# A helical minibinder against plant ADP-ribosylation factor

A histidine on one of the target's helices lay within reach of both helices of the starting binder. The target was ADP-ribosylation factor, a small GTPase from a flowering plant, and the binder was a 68-residue miniprotein. Every structure and every statement about binding here came from prediction, with nothing measured.

Target sequence: MGLTFTKLFSRLFAKKEMRILMVGLDAAGKTTILYKLKLGEIVTTIPTIGFNVETVEYKNISFTVWDVGGQDKIRPLWRHYFQNTQGLIFVVDSNDRDRIIEARDELHRMLNEDELRDAVLLVFANKQDLPNAMNAAEITDKLGLHSLRQRHWYIQSTCATSGEGLYEGLDWLSSNIVSKMDLNT

Starting binder: SEKEALMRAKLRELEEYQLTELKKTMREVREQNPDISKEEFMEIRLETMRSLMKNATMMYRQFLFDLQ

Structure prediction before any mutation:
Amino acid sequence: MGLTFTKLFSRLFAKKEMRILMVGLDAAGKTTILYKLKLGEIVTTIPTIGFNVETVEYKNISFTVWDVGGQDKIRPLWRHYFQNTQGLIFVVDSNDRDRIIEARDELHRMLNEDELRDAVLLVFANKQDLPNAMNAAEITDKLGLHSLRQRHWYIQSTCATSGEGLYEGLDWLSSNIVSKMDLNT
Amino acid sequence: SEKEALMRAKLRELEEYQLTELKKTMREVREQNPDISKEEFMEIRLETMRSLMKNATMMYRQFLFDLQ
């Protein structure tokens, strides 16, 4: 079991240098997911301005993770993390009805960036183990995913603490990155 | 050799990319946040430099892969 996720990403190893971003509001479960991948050492920067970035390097792939929302002062630098990004993972707390609209707004603002036009979108509807969590269909509606134009997207229900759903979502992601790269180059 | 010349030219290109994008980004930060403190501005500058160095490293690795 210890190399299960690295096998999924092996289909990407002979391809170009790439980044996979994982973003979402704070407390959505992004760090837990990153640790579950067991791809290597997680390097964290914690600057004074509150922009926490976690990175794991594995072969030709850089996984980069941060919280969306918060201070606007750092948004101009976000586009530099969008360079060479082939996959975008958006993690949402399925039990956080109070902030689902904020999450929607952050997702769509990010998808409007020119540098991300080629990235495939995976949404993790996390914390599905909680009894009152929104299901995937409700989250699809609230995030406005059906309104996305010319974007390949997928939503996967997950429980990051158990690992449930992560393999299925990442299998979709890696397959769609490969398919898009093969068709376009 | 010709490959060595291409490699040196690429490194110069990536250095220019980093300097140009740093200047552009910090101008945007100031314009969008005219009351930004000196401490916040310098911290954003440091993070911008780190991200641009990472991008340049990825670009150089890709260049070397393609050169083979």
């Amino acid at each position: 079991m210890g190399l299960t996720f690295t096998k999924l990403f092996s289909r990407l190893f002979a391809k170009k240098e790439m980044r996979i971003l994982m973003v979402g509001l704070d407390a959505a479960g992004k760090t837990t997911i990153l640790y579950k991948l067991k791809l290597g050492e997680i390097v964290t920067t914690i600057p004074t301005i509150g922009f926490n970035v976690e990175t794991v390097e594995y072969k030709n792939i850089s996984f980069t993770v941060w919280d969306v929302g918060g201070q606007d002062k750092i948004r101009p630098l976000w586009r530099h993390y969008f360079q060479n990004t082939q996959g975008l993972i958006f993690v949402v707390d399925s039990n956080d009805r109070d902030r689902i609209i904020e999450a929607r707004d952050e997702l769509h603002r990010m998808l409007n960036e020119d540098e991300l036009r080629d990235a495939v979108l995976l949404v993790f509807a996390n914390k599905q183990d909680l009894p009152n969590a929104m299901n995937a269909a409700e989250i699809t509606d609230k995030l406005g995913l059906h309104s996305l134009r010319q974007r390949h997207w997928y939503i996967q229900s997950t429980c990051a603490t158990s690992g449930e759903g992560l393999y299925e979502g990442l299998d979709w992601l890696s397959s769609n990155i490969v398919s898009k790269m093969d068709l376009n180059t | 050799s010709e490959k060595e010349a291409l490699m040196r030219a690429k490194l110069r290109e990536l250095e220019e990319y980093q300097l140009t994008e740093l200047k552009k980004t910090m101008r945007e930060v100031r314009e969008q946040n005219p009351d930004i403190s000196k401490e916040e501005f310098m911290e954003i500058r440091l993070e911008t430099m780190r991200s641009l160095m990472k991008n340049a490293t990825m670009m150089y690795r890709q260049f070397l892969f393609d050169l083979q």

That histidine, His80, shared its helical stretch of the target with Lys73, Pro76, Leu77, Arg79 and Tyr81. Binder helix 1 lay against this stretch, while helix 2 ran from the target's Ile49 loop, past His80, to the region around Glu17 and Arg19. Each variant was made from, and compared with, the best design so far, called the template.

Variant 1. Met58→Tyr replaced a helix 2 residue that rested against the target's Met18 and Arg19. Taken on its own, the mutation was predicted to disfavor binding, and the template was kept. The variant could not be placed reliably on the target. A flexible methionine may have fitted this strand surface in a way that a rigid ring could not.

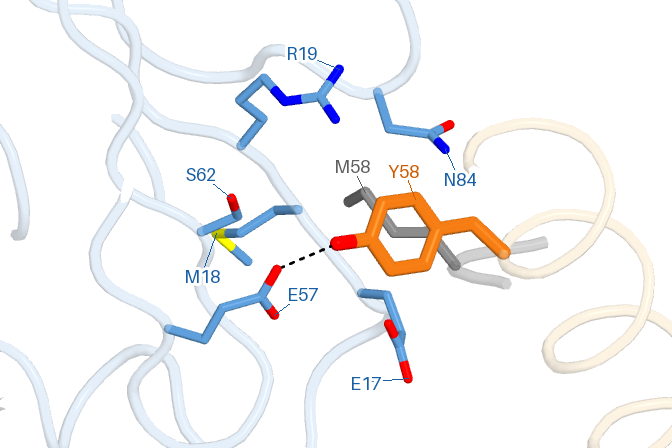
Met58→Tyr beside target Glu17, Met18 and Arg19, with the old side chain in gray, the new one in orange and target residues in blue. In every panel, a dashed line is a polar contact in that particular model; the description keeps to bonds found in a majority of the models.

Variant 2. Gln62→Tyr lay a turn further along helix 2, where the glutamine touched the target's Lys16 and Glu17 and hydrogen-bonded to the Glu17 backbone. With tyrosine in place, the binder was expected to bind worse, and the mutation was dropped. Its modelled position was uncertain. An amide suits an exposed backbone, and the longer tyrosine probably could not make the same bond.

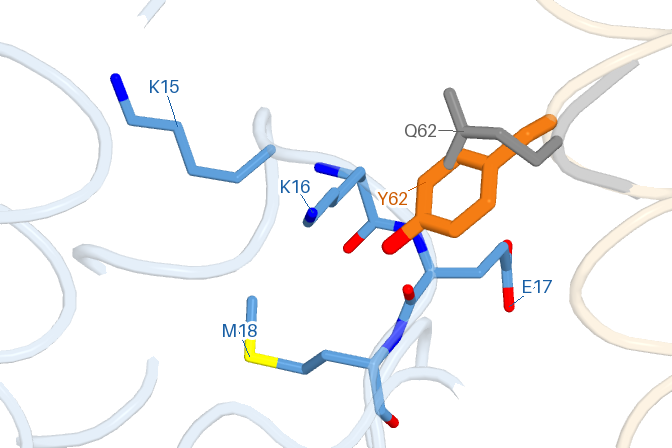
Gln62→Tyr, laid onto the template's pose, near target Lys15, Lys16, Glu17 and Met18.

Variant 3. Glu28→Gln in helix 1 was combined with Glu40→Ser in helix 2. Glu28 had formed a salt bridge with the target's Arg79, and Glu40 had formed one with Lys73 while also touching Ile49. When these mutations went in, predicted affinity fell, so neither was kept. No dependable arrangement of the complex emerged. Losing acids opposite basic target residues was a likely cause, though their separate contributions were unknown.

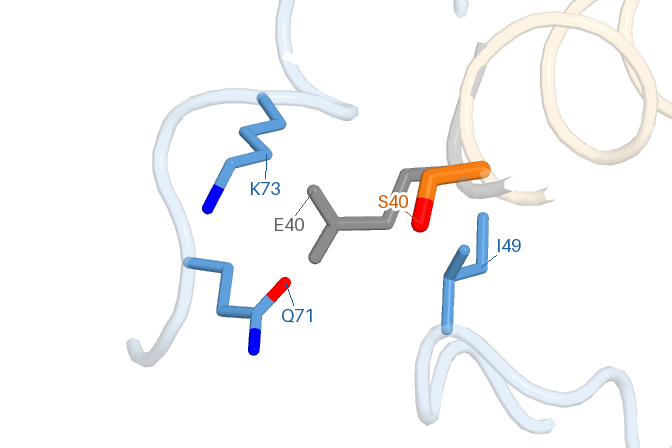
Glu40→Ser, laid onto the template's pose, with target Ile49, Gln71 and Lys73.

Variant 4. Met49→Gln and Phe65→Arg both lay in helix 2. Met49 had no persistent contact with the target, and Phe65 only grazed its Ala14. Bearing these substitutions, the binder was predicted to bind more strongly and became the template. Arg65 formed a salt bridge with the target's Glu17 and a hydrogen bond to the Lys15 backbone, and binder Glu43 gained contact with target Thr48. Gln49 stayed out of the interface. Arginine was a natural match for an acidic loop, but the gain could not be assigned to either mutation alone.

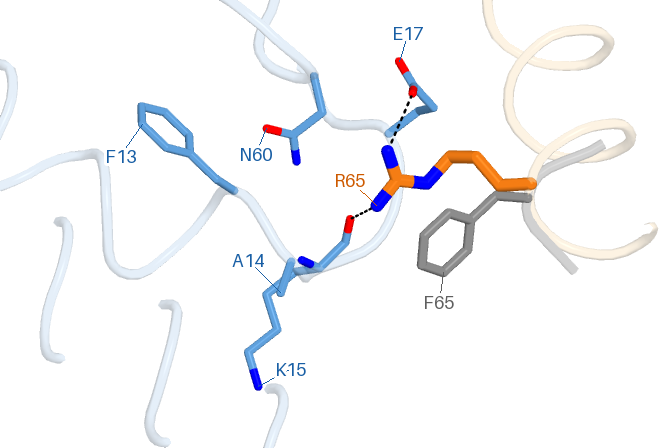
Phe65→Arg with target Phe13, Ala14, Lys15, Glu17 and Asn60.

Variant 5. Glu21→Ile changed a helix 1 residue that, in the template, formed a salt bridge with the target's Arg79 and leaned on His80. By itself, the mutation appeared to disfavor binding in the prediction, and it was discarded. The model gave no trustworthy placement. Isoleucine could not pair with the arginine, which suggested that this spot needed charge more than hydrophobic surface.

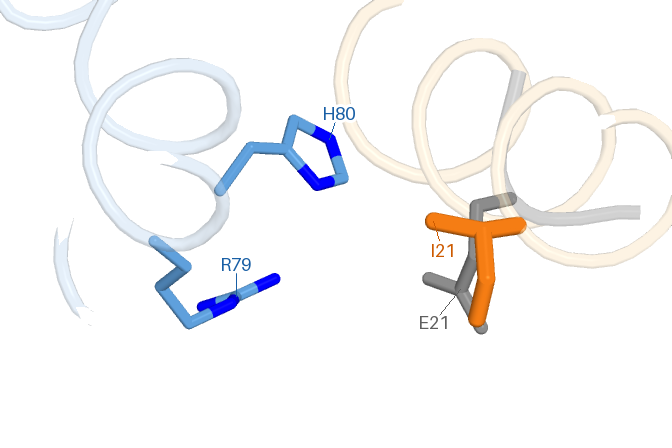
Glu21→Ile facing target Arg79 and His80.

Variant 6. Arg65→Tyr replaced the arginine that engaged the target's Glu17 and the Lys15 backbone. With this mutation, predicted binding was about the same, and the template stood. Tyr65 made no lasting contact with the target. The arginine's bonds therefore seemed dispensable, perhaps because they were exposed to water, and were a doubtful explanation for the gain in variant 4.

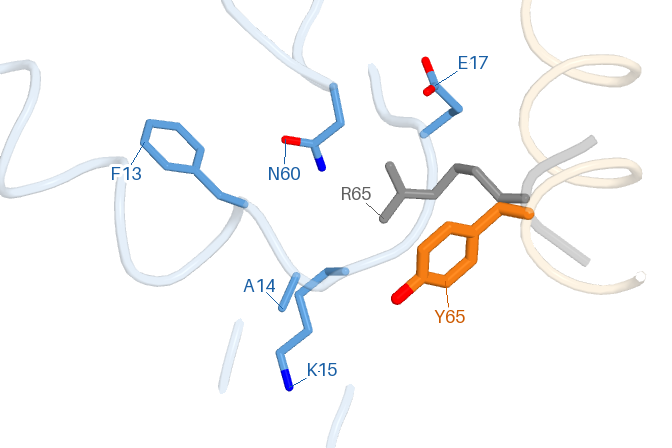
Arg65→Tyr near target Phe13, Ala14, Lys15 and Glu17.

Variant 7. Gln32→Phe in helix 1 came with Asn55→Thr in helix 2. Gln32 had only brushed the target's Pro76, while Asn55 hydrogen-bonded to Arg19 and the His80 backbone and touched Gln83. Computed affinity held when the pair was introduced, and neither was carried forward. Phe32 found no stable partner, and Thr55 reproduced the asparagine's contacts. A small polar side chain of either kind apparently served at position 55.

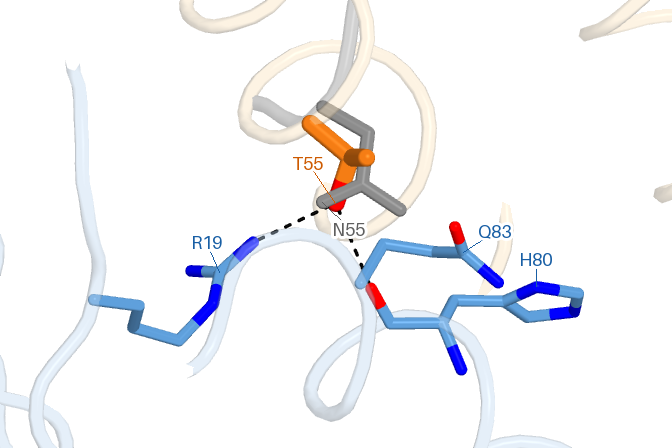
Asn55→Thr among target Arg19, His80 and Gln83.

Variant 8. Met42→Lys altered a helix 2 residue that had no regular contact with the target. Carrying this substitution, the binder was predicted to bind more strongly, and it became the template. Lys42 did not engage the target either, so contacts did not explain the result. An effect on the binder's own helix or overall charge was possible.

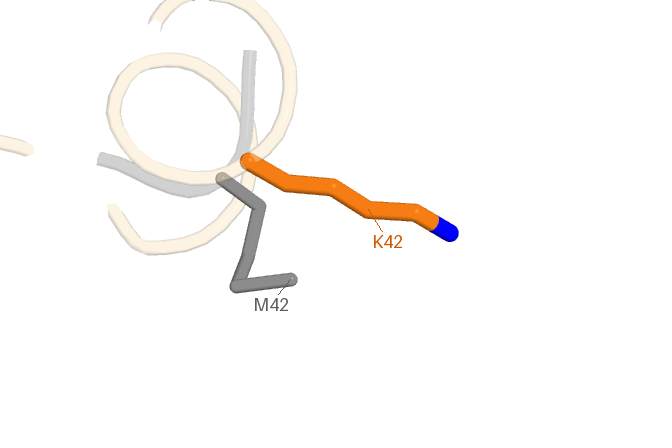
Met42→Lys, with no target residue close enough to be drawn.

Variant 9. Lys24→Gln removed a positive charge in helix 1 that sat near the target's positively charged Arg79. Alone, the mutation appeared neutral for predicted binding, and Lys24 was retained. Gln24 made only glancing contact with the arginine. Any repulsion had probably been weak, since a flexible lysine can turn toward solvent.

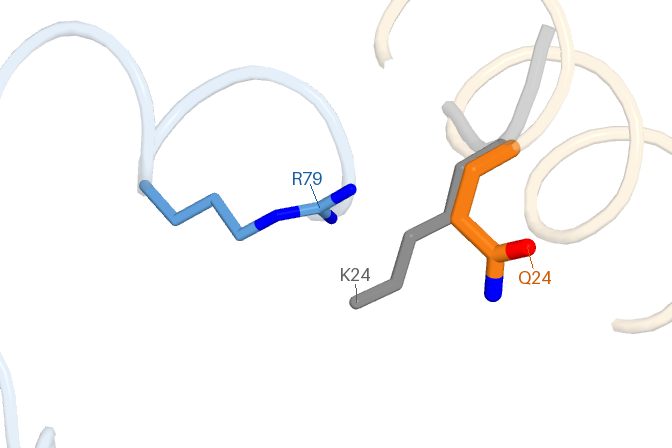
Lys24→Gln next to target Arg79.

Variant 10. Ser51→Ile enlarged a residue in the middle of helix 2 that touched the target's Tyr81. With isoleucine there, the binder was expected to bind far better, and it became the template. Ile51 nestled against both His80 and Tyr81 of the target. Elsewhere, binder Arg50 gained contact with target Thr45, and binder Lys24 was no longer close to target Arg79. The branched hydrophobic side chain likely covered ring surfaces that the small, polar serine had left poorly packed.

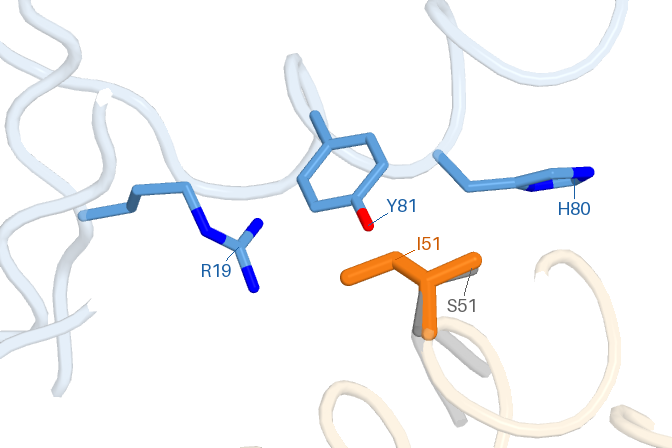
Ser51→Ile with target Arg19, His80 and Tyr81.

Variant 11. Val29→Ala in helix 1 was paired with Glu43→Phe in helix 2. Val29 had rested on the target's Pro76, while Glu43 hydrogen-bonded to Thr48 and touched Ile49. When the pair went in, predicted affinity fell sharply, and the template was kept. Ala29 scarcely reached the proline, and Phe43 spread over target Thr48, Ile49 and Phe51 without the hydrogen bond. Binder Ile44 traded target Lys73 for Leu77, Arg50 lost target Thr45, and Lys24 again approached target Arg79. Thinner packing on the proline, a bulky ring shifting the helix, or both could have been responsible.

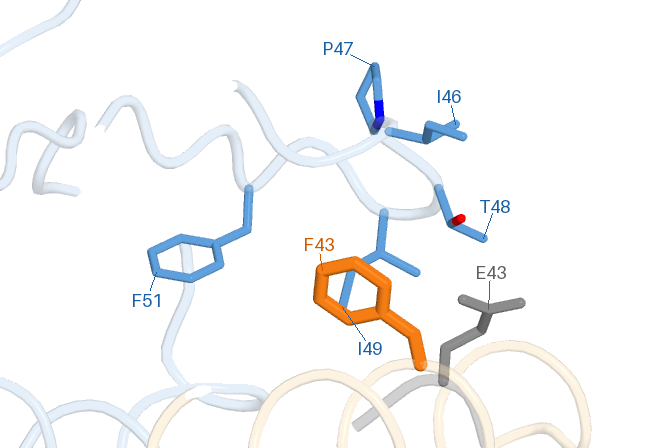
Glu43→Phe beside target Ile46, Pro47, Thr48, Ile49 and Phe51.

Variant 12. Thr25→Val and Glu28→Lys both lay in helix 1. Thr25 had touched the target's Pro76 and Leu77 and hydrogen-bonded to Arg79 and His80, while Glu28 touched Pro76 and formed a salt bridge with Arg79. Bearing these substitutions, the binder was predicted to bind far less strongly, and both were dropped. Val25 kept only the Leu77 contact, and Lys28 only the Pro76 contact. Valine resembles threonine but lacks its hydroxyl, and lysine reversed the charge facing the arginine. Lost polar pairing around Arg79 was the likely cause, consistent with variants 3 and 5, though neither mutation was tested alone.

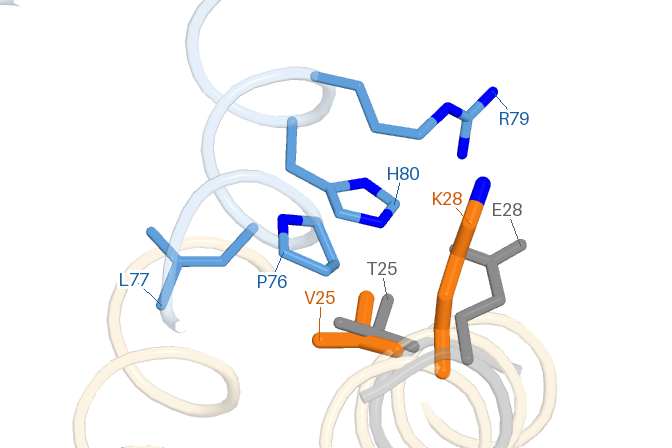
Thr25→Val and Glu28→Lys opposite target Pro76, Leu77, Arg79 and His80.

Variant 13. Glu43→Gln and Glu47→Gln neutralized neighboring acids on helix 2. Glu43 had bonded to the target's Thr48 and touched Ile49, while Glu47 lay against Phe51 and Leu77 and hydrogen-bonded to Tyr81. Together, the mutations appeared neutral in the prediction, and the template stood. Gln43 touched Thr48 and Ile49 without a hydrogen bond, Gln47 rested on Phe51 and bonded to its backbone, and binder Arg50 lost target Thr45. Neither acid had been in a salt bridge with the target, which probably explained why amides could substitute.

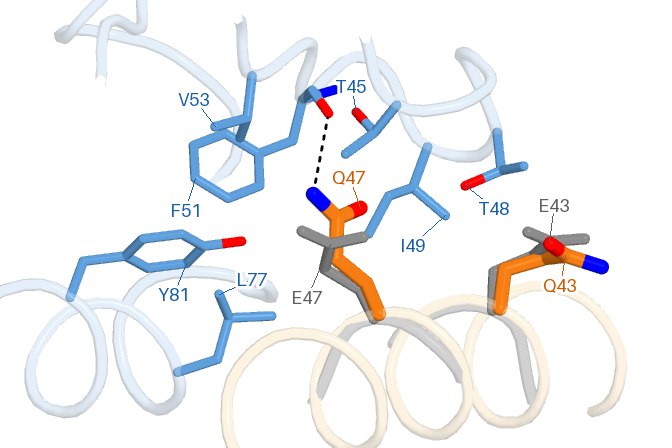
Glu43→Gln and Glu47→Gln with target Thr48, Ile49, Phe51, Leu77 and Tyr81.

Variant 14. Glu43→Gln was combined with Ile51→Val, changing the helix 2 residues that met the target's Thr48 and Ile49, and its His80 and Tyr81, respectively. With both in place, the binder was expected to bind about the same, and neither was adopted. Gln43 touched only Ile49, while Val51 still reached both rings. The smaller branched side chain seemed to supply enough hydrophobic packing.

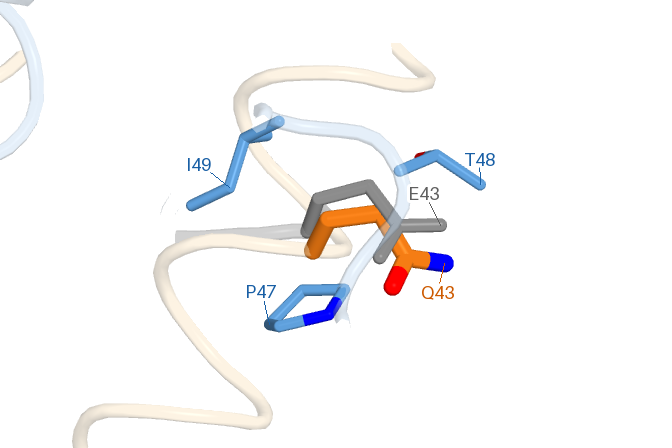
Glu43→Gln near target Pro47, Thr48 and Ile49.

Variant 15. Glu43→Asn and Glu47→Val shortened the helix 2 acids that hydrogen-bonded to the target's Thr48 and Tyr81, respectively. When they were introduced, computed affinity held, and the template was unchanged. Asn43 kept the Thr48 bond but lost Ile49. Val47 settled against target Ile49 and Leu77 without bonding to Tyr81, and binder Arg50 again lost target Thr45. This largely hydrophobic patch apparently accepted nonpolar packing in place of a hydrogen bond.

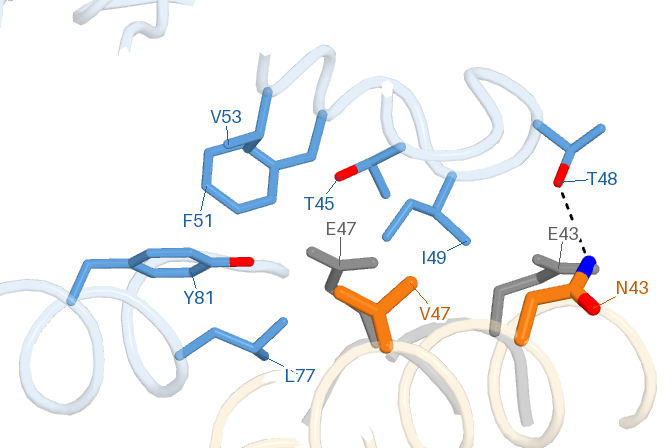
Glu43→Asn and Glu47→Val with target Thr48, Ile49, Phe51, Leu77 and Tyr81.

The best design was variant 10, which carried Met42→Lys, Met49→Gln, Ser51→Ile and Phe65→Arg. It was predicted to bind far better than the starting binder, with a confidently modelled interface.

Final binder: SEKEALMRAKLRELEEYQLTELKKTMREVREQNPDISKEEFKEIRLETQRILMKNATMMYRQFLRDLQ

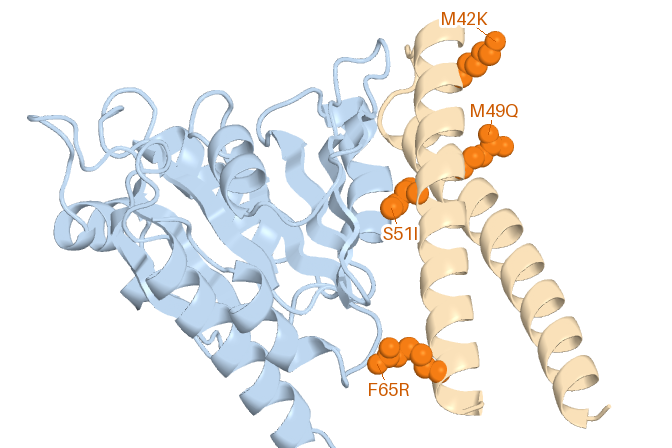
The final complex, with the target in pale blue, the binder in pale orange and side chains that differ from the start as orange spheres.

The predictions favored a branched hydrophobic residue, isoleucine or valine, at binder position 51 against the target's His80 and Tyr81. Around target Arg79 they favored acids at binder positions 21 and 28 and a hydroxyl at 25. They also supported keeping binder Val29 on target Pro76 and binder Glu40 beside target Lys73, although the evidence for positions 25, 28, 29 and 40 came only from paired mutations. Along helix 2, methionine was preferred to tyrosine at 58, and glutamine to tyrosine at 62.

There was more latitude elsewhere on the binder: glutamate or an amide at 43, glutamate, glutamine or valine at 47, asparagine or threonine at 55, and some freedom at 24, 32 and 65. Away from the interface, lysine was favored over methionine at 42, for reasons the contacts did not reveal. The predictions argued against stripping or reversing the polar groups facing target Arg79, and against bulky aromatic rings at binder positions 58, 62 and possibly 43.